Designing a nanobody against an ArsR family regulator

How can a binder cover exposed hydrocarbon while satisfying the charges beside it? The site on this target, an ArsR family transcriptional regulator from Sulfolobaceae, poses that problem: its strands and loop mix isoleucine, leucine and proline with lysine, arginine and hydroxyl groups, and a helix adds a glutamate.

Target sequence: MSDDLKKIIELLNNPVLSNSSRLGILISLYILGKTTFAELQKSTEIPKSSLHMHLQILEENGLVTVKKIPTLSGPRTIVQITEKGVEEIKKYINVIRDIKI

Starting nanobody: DVQLVESGGGLVQPGGSLRLSCAASESLDSGENMAWYRQGPGEQRELVAVILFDGEIEYADSVKGRFTISRDNAKNMVYLLMSNLRPEDTAVYYCNRIGYEPWGQGTQVTVSS

Predicted complex (target, then binder):
């Protein structure tokens, strides 16, 4: 099995990022860096309960942070990609970019 | 760690104006949520003005129309322009990242005739 094929299969077997919604969320946060739950929900069009679940899984795996901050209009939920999350997305980008077809 | 130093306070007459400054020891990411707080004598520290990472601004009802928060990320500065000051605005004013536990020394604002 070629080294390129092994890397692709490893990406497909990632239990966290093999889910298309979670990969899409992490890519969105890689581009944005930081955003609100409300803006992320609007941008991804993922239902709120599903988005909450996916963010919990991403946070449990150290790929994002999810924090409520107190504001004058009430708490805001802020979502931000971590350094580990950036590294994981770069792996996907590098593998896809390096594919010889 | 970022250190925040408040300045610009002083004694002012009712109706007067002051500009408070908050200097950061190193670059604040444009993604920081910053706020001004105040603590009057015998009172709890309260949130006065907020500037969020995305530029959204909020004010406490007691200061709307009189106070203006702003920031200059190139200079690592956050400002609070206070106008039409009242005796009830007398407090120690603090700048901080929202949710951050360590506080600076603050800057005293005293509004008295």
């Amino acid at each position: 099995m070629s080294d390129d094929l092994k890397k692709i299969i490893e990406l497909l077997n990632n239990p966290v990022l093999s889910n298309s919604s979670r990969l899409g969320i992490l890519i969105s946060l890689y581009i944005l860096g930081k955003t609100t739950f409300a803006e992320l929900q609007k941008s991804t069009e993922i239902p709120k309960s599903s988005l909450h679940m996916h963010l919990q899984i991403l946070e449990e795996n150290g790929l994002v942070t999810v924090k409520k901050i107190p504001t004058l209009s009430g708490p805001r939920t802020i979502v931000q990609i971590t350094e580990k999350g950036v590294e994981e997305i770069k792996k996907y980008i590098n593998v896809i970019r390096d594919i010889k077809i | 760690d970022v250190q925040l130093v408040e300045s610009g306070g002083g004694l002012v007459q009712p109706g007067g104006s002051l500009r408070l400054s908050c200097a950061a020891s190193e670059s604040l990411d444009s993604g920081e949520n910053m706020a001004w707080y105040r603590q009057g004598p015998g009172e709890q520290r309260e949130l006065v003005a907020v500037i969020l990472f995305d530029g959204e601004i909020e004010y406490a009802d007691s200061v709307k129309g009189r106070f203006t928060i702003s920031r200059d990320n190139a200079k690592n500065m956050v400002y609070l322009l206070m106008s039409n000051l009242r005796p009830e605005d007398t407090a120690v004013y603090y700048c901080n990242r929202i949710g951050y536990e360590p506080w600076g020394q603050g800057t005293q604002v005293t509004v008295s005739s």

All structures and binding outcomes here come from computation, and none has been measured. Residues are numbered sequentially along each chain, without an antibody numbering scheme. Each step mutates the parent, meaning the best design so far.

1. Ser30Asp/Glu56Asp/Gly99Phe shortens Glu56, which forms a salt bridge with target Arg76, and replaces two residues lacking steady contacts. Does it raise binding? Prediction: It doesn't; it lowers it. The variant cannot be placed reliably on the target. Aspartate may reach the arginine less easily, though either other mutation could be responsible.

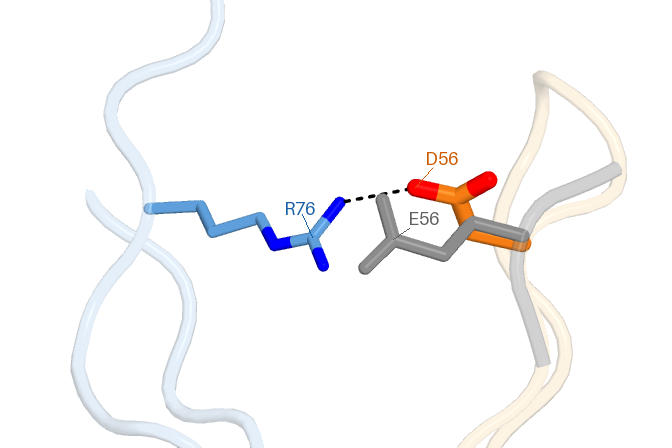
Glu56Asp beside target Arg76, with the old side chain gray, the new one orange and target residues blue. In every panel, a dashed line is a polar contact in that particular model; the description keeps to bonds found in a majority of the models.

2. Binder Asn33 rests against target Ile69, and binder Phe53 covers target Lys34, Thr35, Thr36 and Ile78. After Asn33Ile/Phe53Gln, does the nanobody bind more or less avidly? Prediction: Far less avidly, it seems. No dependable arrangement emerges. Trading a broad ring for a flexible, polar amide plausibly costs packing, but that change is not tested alone.

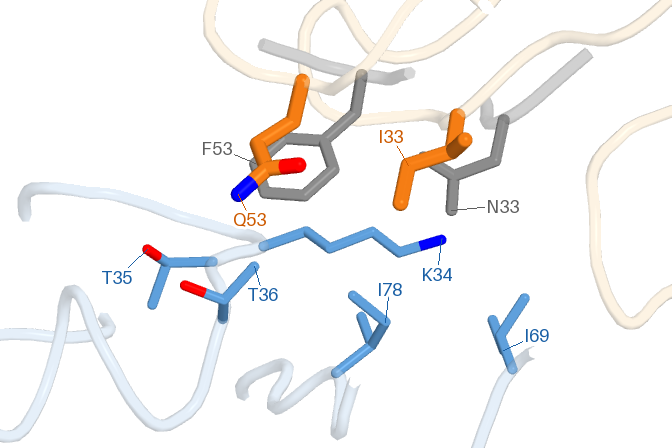
Asn33Ile/Phe53Gln with target Lys34, Thr35, Thr36, Ile69 and Ile78.

3. Glu32Leu/Asn33Gly/Asp54Asn replaces a glutamate grazing target Lys34, the asparagine against target Ile69 and an aspartate without a steady partner. Would the complex be more or less stable? Prediction: More stable, and this becomes the parent. Leu32 nestles among target Lys34, Lys67, Ile69 and Ile78, Asn54 hydrogen-bonds to target Glu39, and Gly33 makes no lasting contact. Binder Asp29 gains a backbone hydrogen bond to target Lys34, although binder Val50 leaves target Leu72 and binder Glu56 now lies near the like-charged Glu39. Leucine probably suits the isoleucines and the lysines' hydrocarbon stems, but the credit belongs to the set.

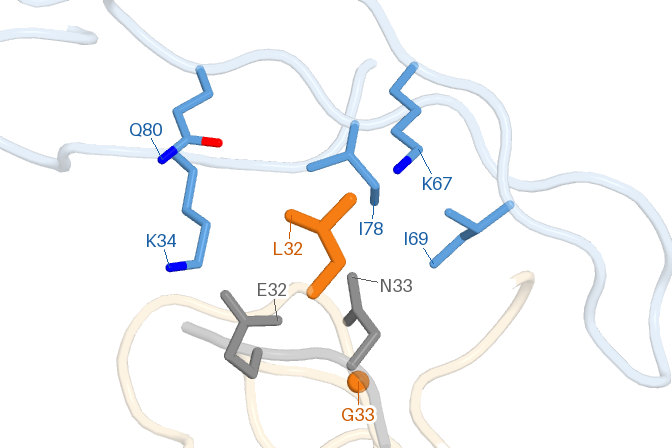
Glu32Leu/Asn33Gly with target Lys34, Lys67, Ile69, Ile78 and Gln80.

4. Binder Leu52 brushes target Ile69, Thr71 and Arg76, while binder Tyr59 skims target Leu72. Where does Leu52Phe/Tyr59Trp stand relative to the parent in binding? Prediction: Far behind. Its contacts are uncertain, but the larger side chains may need more room than is available.

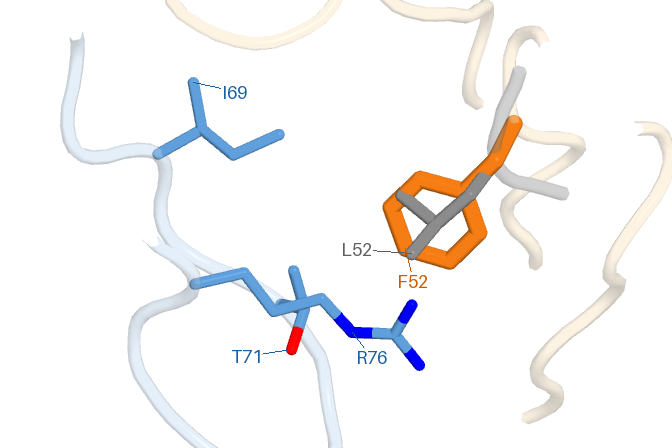
Leu52Phe with target Ile69, Thr71 and Arg76.

5. Phe53Tyr/Asn54Leu/Glu58Pro alters the ring over the target's strands and the amide bonded to target Glu39. It also removes Glu58, which hydrogen-bonds along the target's Thr71 to Ser73 loop and pairs with its Arg76. Keep, cut or indifferent? Prediction: Cut; binding worsens sharply. No trustworthy complex results. Leucine and proline cannot make the old side-chain hydrogen bonds, which may explain the loss.

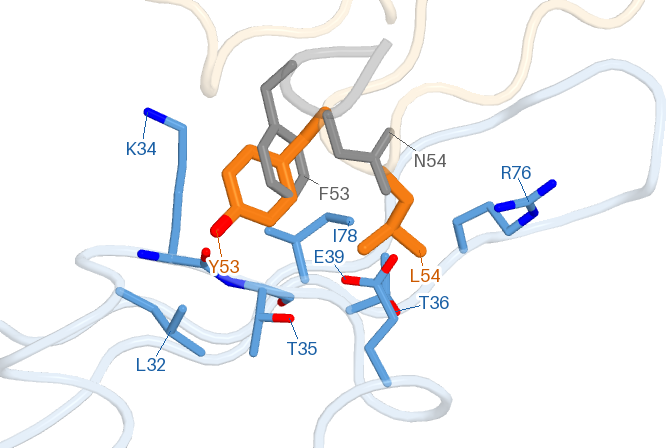
Phe53Tyr/Asn54Leu overlaid on the parent's pose, near target Lys34, Thr36, Glu39 and Ile78.

6. Phe53Val/Asn54Glu changes the same ring and the same partner of target Glu39, leaving binder Glu58 intact. Does it strengthen binding? Prediction: It doesn't; it weakens it greatly. The binder's position is unresolved. Valine presumably covers less surface, and the new glutamate could repel Glu39.

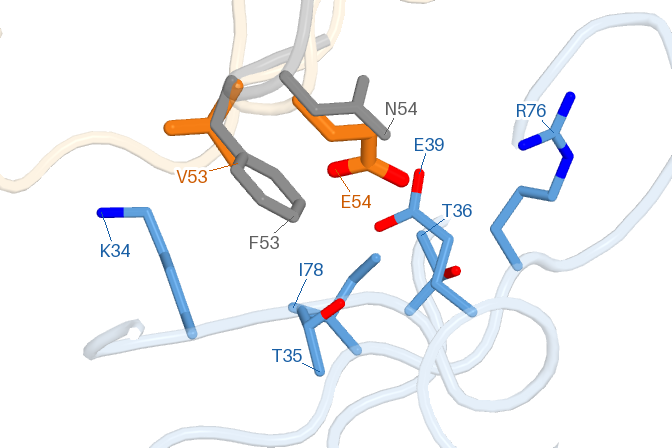
Phe53Val/Asn54Glu overlaid on the parent's pose, near target Lys34, Thr36, Glu39 and Ile78.

7. Binder Ile98 lies against target Ile69 and Pro70, while binder Tyr100 has no steady contact. After Ile98Pro/Tyr100Lys, is binding more or less avid? Prediction: More avid, it seems, so both mutations pass into the parent. Pro98 keeps the same partners, and Lys100 finds none. Elsewhere, binder Val50 meets target Thr71, binder Leu52 settles against target Arg76, and binder Glu58 adds a hydrogen bond to the backbone of target Ser73. Proline may stiffen its loop in a useful shape, though the lysine could also contribute.

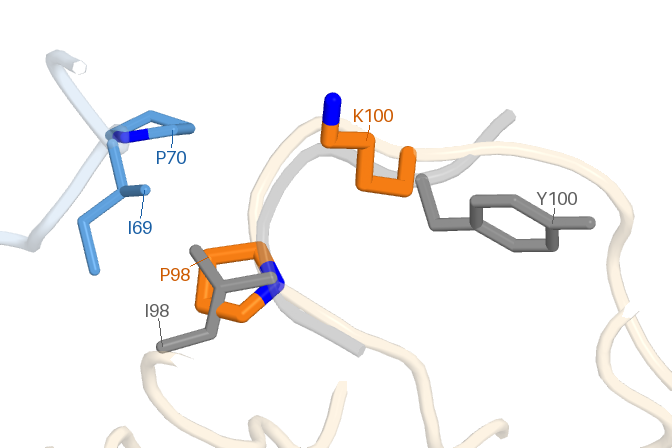
Ile98Pro/Tyr100Lys with target Ile69 and Pro70.

8. Binder Ser30 just reaches target Lys34, and binder Phe53 still spans target Lys34 to Thr36 and Ile78. With Ser30Leu/Phe53Ile, would the complex be more or less stable? Prediction: Much less stable. Ile53 retains only Lys34, Leu30 has no steady partner, and binder Asp29 loses its backbone bond. Hydrophobicity alone seems insufficient at position 53, where the ring's breadth probably matters.

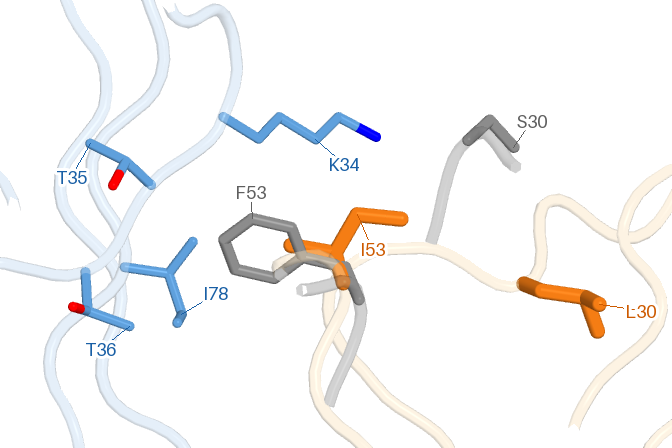
Ser30Leu/Phe53Ile with target Lys34, Thr35, Thr36 and Ile78.

9. Glu58Ile/Pro98Ile/Gly99Tyr replaces the glutamate holding the target's loop and Arg76, the proline against target Ile69 and Pro70, and a glycine grazing that same Pro70. Where does its binding stand against the parent's? Prediction: Far behind. There is no reliable geometry to inspect. Losing the glutamate's hydrogen bonds and salt bridge is a likely contributor.

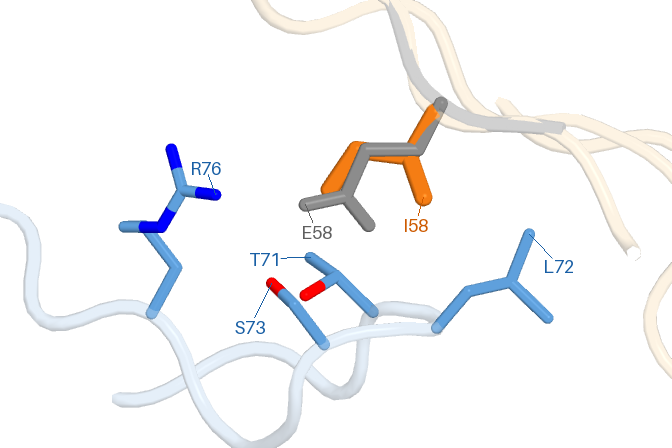
Glu58Ile overlaid on the parent's pose, with target Thr71, Leu72, Ser73 and Arg76.

10. Leu32Phe/Glu58Leu/Pro98Ser enlarges the leucine among the target's lysines and isoleucines, and again replaces the loop-binding glutamate and the proline beside target Pro70. Keep, cut or indifferent? Prediction: Cut; binding falls steeply. The variant has no convincing placement. Crowding, lost polar bonds and a looser binder loop are all possible causes.

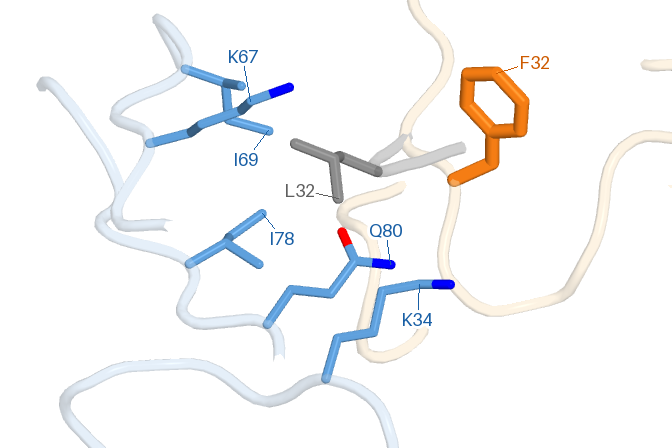
Leu32Phe overlaid on the parent's pose, with target Lys34, Lys67, Ile69 and Ile78.

11. Leu32Tyr/Leu52Gln/Asn54Lys changes that same leucine, another lying on target Ile69 and Arg76, and the asparagine bonded to target Glu39. Does it improve binding? Prediction: It doesn't; it lowers it greatly. The new contacts cannot be assigned. Lysine could in principle pair with Glu39, but disturbed packing at the two leucine positions may outweigh any benefit.

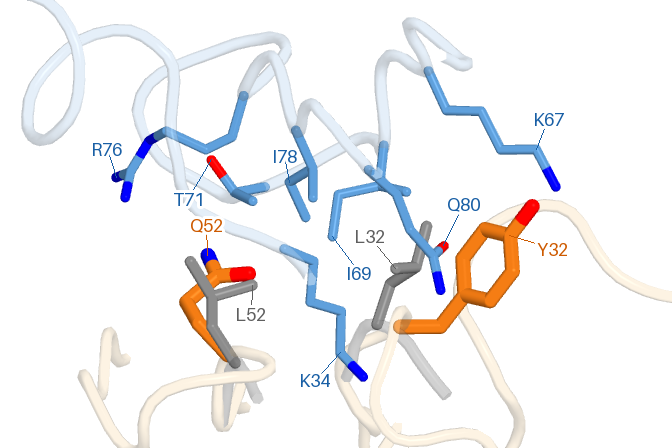
Leu32Tyr/Leu52Gln overlaid on the parent's pose, with target Lys34, Lys67, Ile69 and Arg76.

12. Binder Leu32 contacts target Lys34, Lys67, Ile69 and Ile78, and binder Leu52 contacts target Ile69 and Arg76. After Leu32Glu/Leu52Phe, does the nanobody bind more or less avidly? Prediction: Far less avidly, it appears. Glu32 forms a salt bridge with Lys67 and keeps both isoleucines, while Phe52 adds target Thr71. However, binder Asp29 and Asn54 lose their hydrogen bonds, and binder Val50 leaves Thr71. The new salt bridge probably cannot repay those losses and the cost of stripping water from a charge.

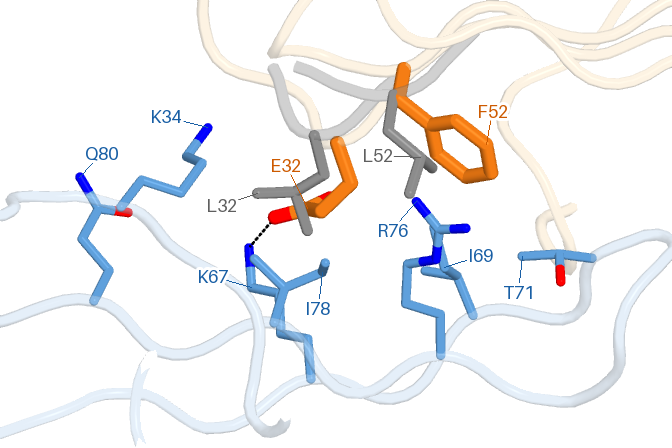
Leu32Glu/Leu52Phe with target Lys34, Lys67, Ile69, Thr71, Arg76 and Ile78.

13. Asp29Ile/Leu32His/Phe53Thr replaces residues that all meet target Lys34, the first through a backbone hydrogen bond and the others through packing. Would the complex be more or less stable? Prediction: Much less stable. How this variant would sit is unclear. Histidine and threonine are more polar than the residues they replace and probably cover the target's strands poorly.

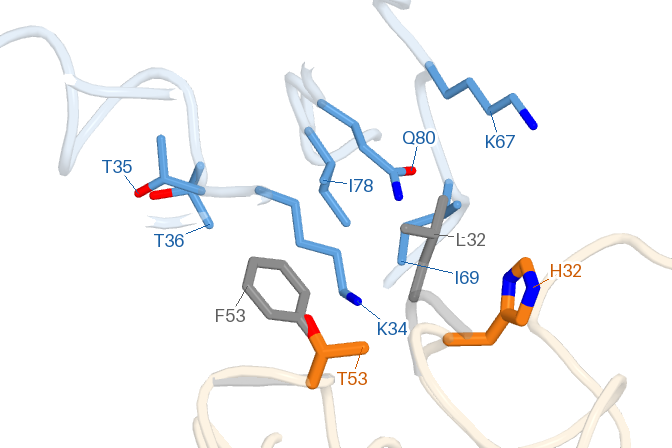
Leu32His/Phe53Thr overlaid on the parent's pose, with target Lys34, Thr36, Ile69 and Ile78.

14. Binder Ser30 lightly touches target Lys34, and binder Pro98 rests on target Ile69 and Pro70. Where does Ser30Gln/Pro98Val stand in binding? Prediction: Behind the parent. Both new residues keep the old contacts, yet binder Leu52 parts from target Arg76 and binder Ala60 from target Leu72. This suggests a shift in how the whole binder sits, perhaps from losing proline's constraint.

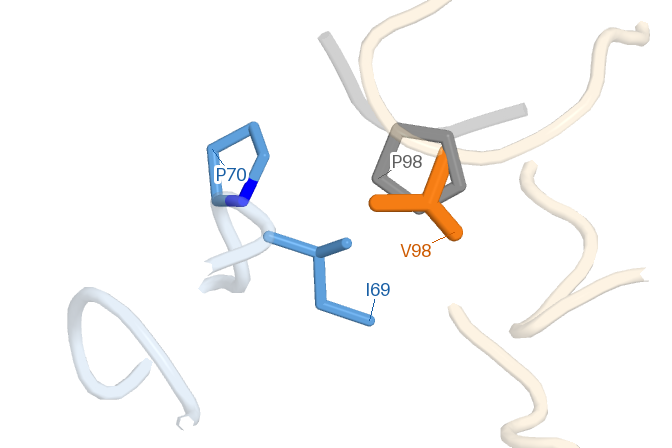
Pro98Val with target Ile69 and Pro70.

15. Leu52Gly/Glu56Gln removes the side chain against target Ile69 and Arg76, and neutralizes a glutamate that pairs with that arginine but lies near target Glu39. Keep, cut or indifferent? Prediction: Cut; binding is far weaker. No bound arrangement is credible. Any relief of repulsion is probably outweighed by the lost packing and salt bridge.

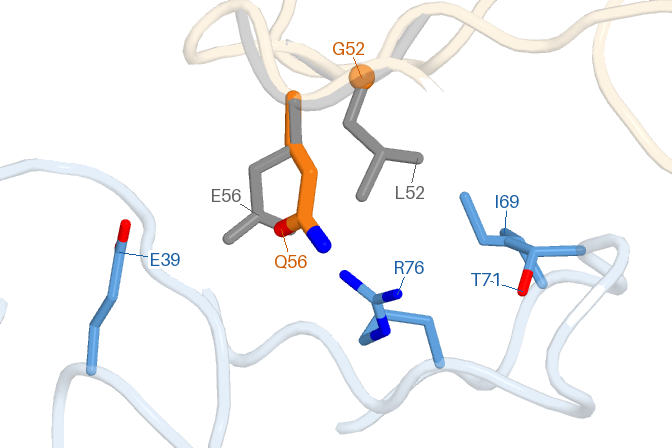
Leu52Gly/Glu56Gln overlaid on the parent's pose, with target Glu39, Ile69, Thr71 and Arg76.

16. Leu32Ile/Pro98Leu swaps hydrocarbon side chains at the target's lysine and isoleucine patch and beside its Ile69 and Pro70. Does it raise binding? Prediction: It doesn't; it lowers it. Ile32 keeps the isoleucines but loses the lysines, and Leu98 only grazes the proline's former partners. Binder Asp29, Val50 and Leu52 also lose contacts. Shape appears to matter even when the chemistry is similar.

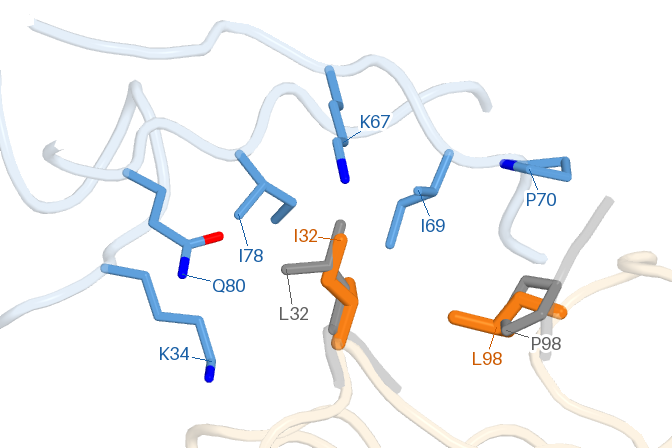
Leu32Ile/Pro98Leu with target Lys34, Lys67, Ile69, Pro70 and Ile78.

The best design is the parent established in step 7, carrying Glu32Leu/Asn33Gly/Asp54Asn/Ile98Pro/Tyr100Lys. It is predicted to bind far better than the starting nanobody, with moderate confidence in the modelled interface.

Final sequence: DVQLVESGGGLVQPGGSLRLSCAASESLDSGLGMAWYRQGPGEQRELVAVILFNGEIEYADSVKGRFTISRDNAKNMVYLLMSNLRPEDTAVYYCNRPGKEPWGQGTQVTVSS

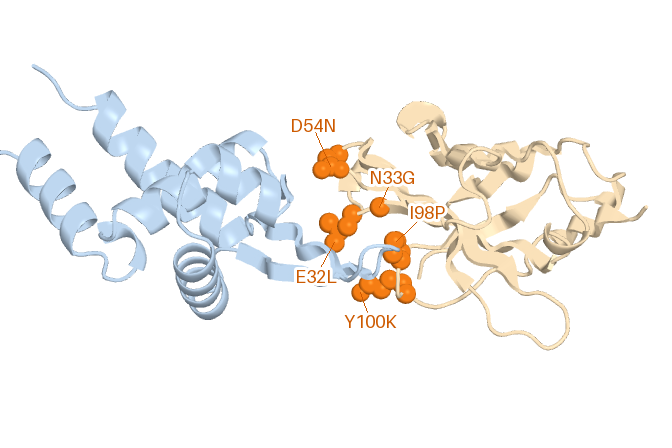
The final complex, with the target pale blue, the binder pale orange and side chains that differ from the start as orange spheres.

The predictions favor a binder that lays closely fitting nonpolar side chains over the target's strands. These are leucine at 32 among target Lys34, Lys67, Ile69 and Ile78, phenylalanine at 53 across target Lys34 to Thr36 and Ile78, leucine at 52 against target Ile69 and Arg76, and proline at 98 beside target Ile69 and Pro70. Binder Leu47, Val50 and Ala60 extend this packing to the target's loop.

They also favor matching polar partners: glutamate at 58 for the target's Thr71 to Ser73 loop and Arg76, glutamate at 56 for the same arginine, and a neutral amide at 54 for target Glu39.

Changes to avoid, by the same predictions, are shrinking the ring at 53, putting aromatic or polar residues at 32 or 52, charging position 54, and removing the acid at 56 or 58. Because every step combines mutations, each of these preferences is an inference from how the combinations fare.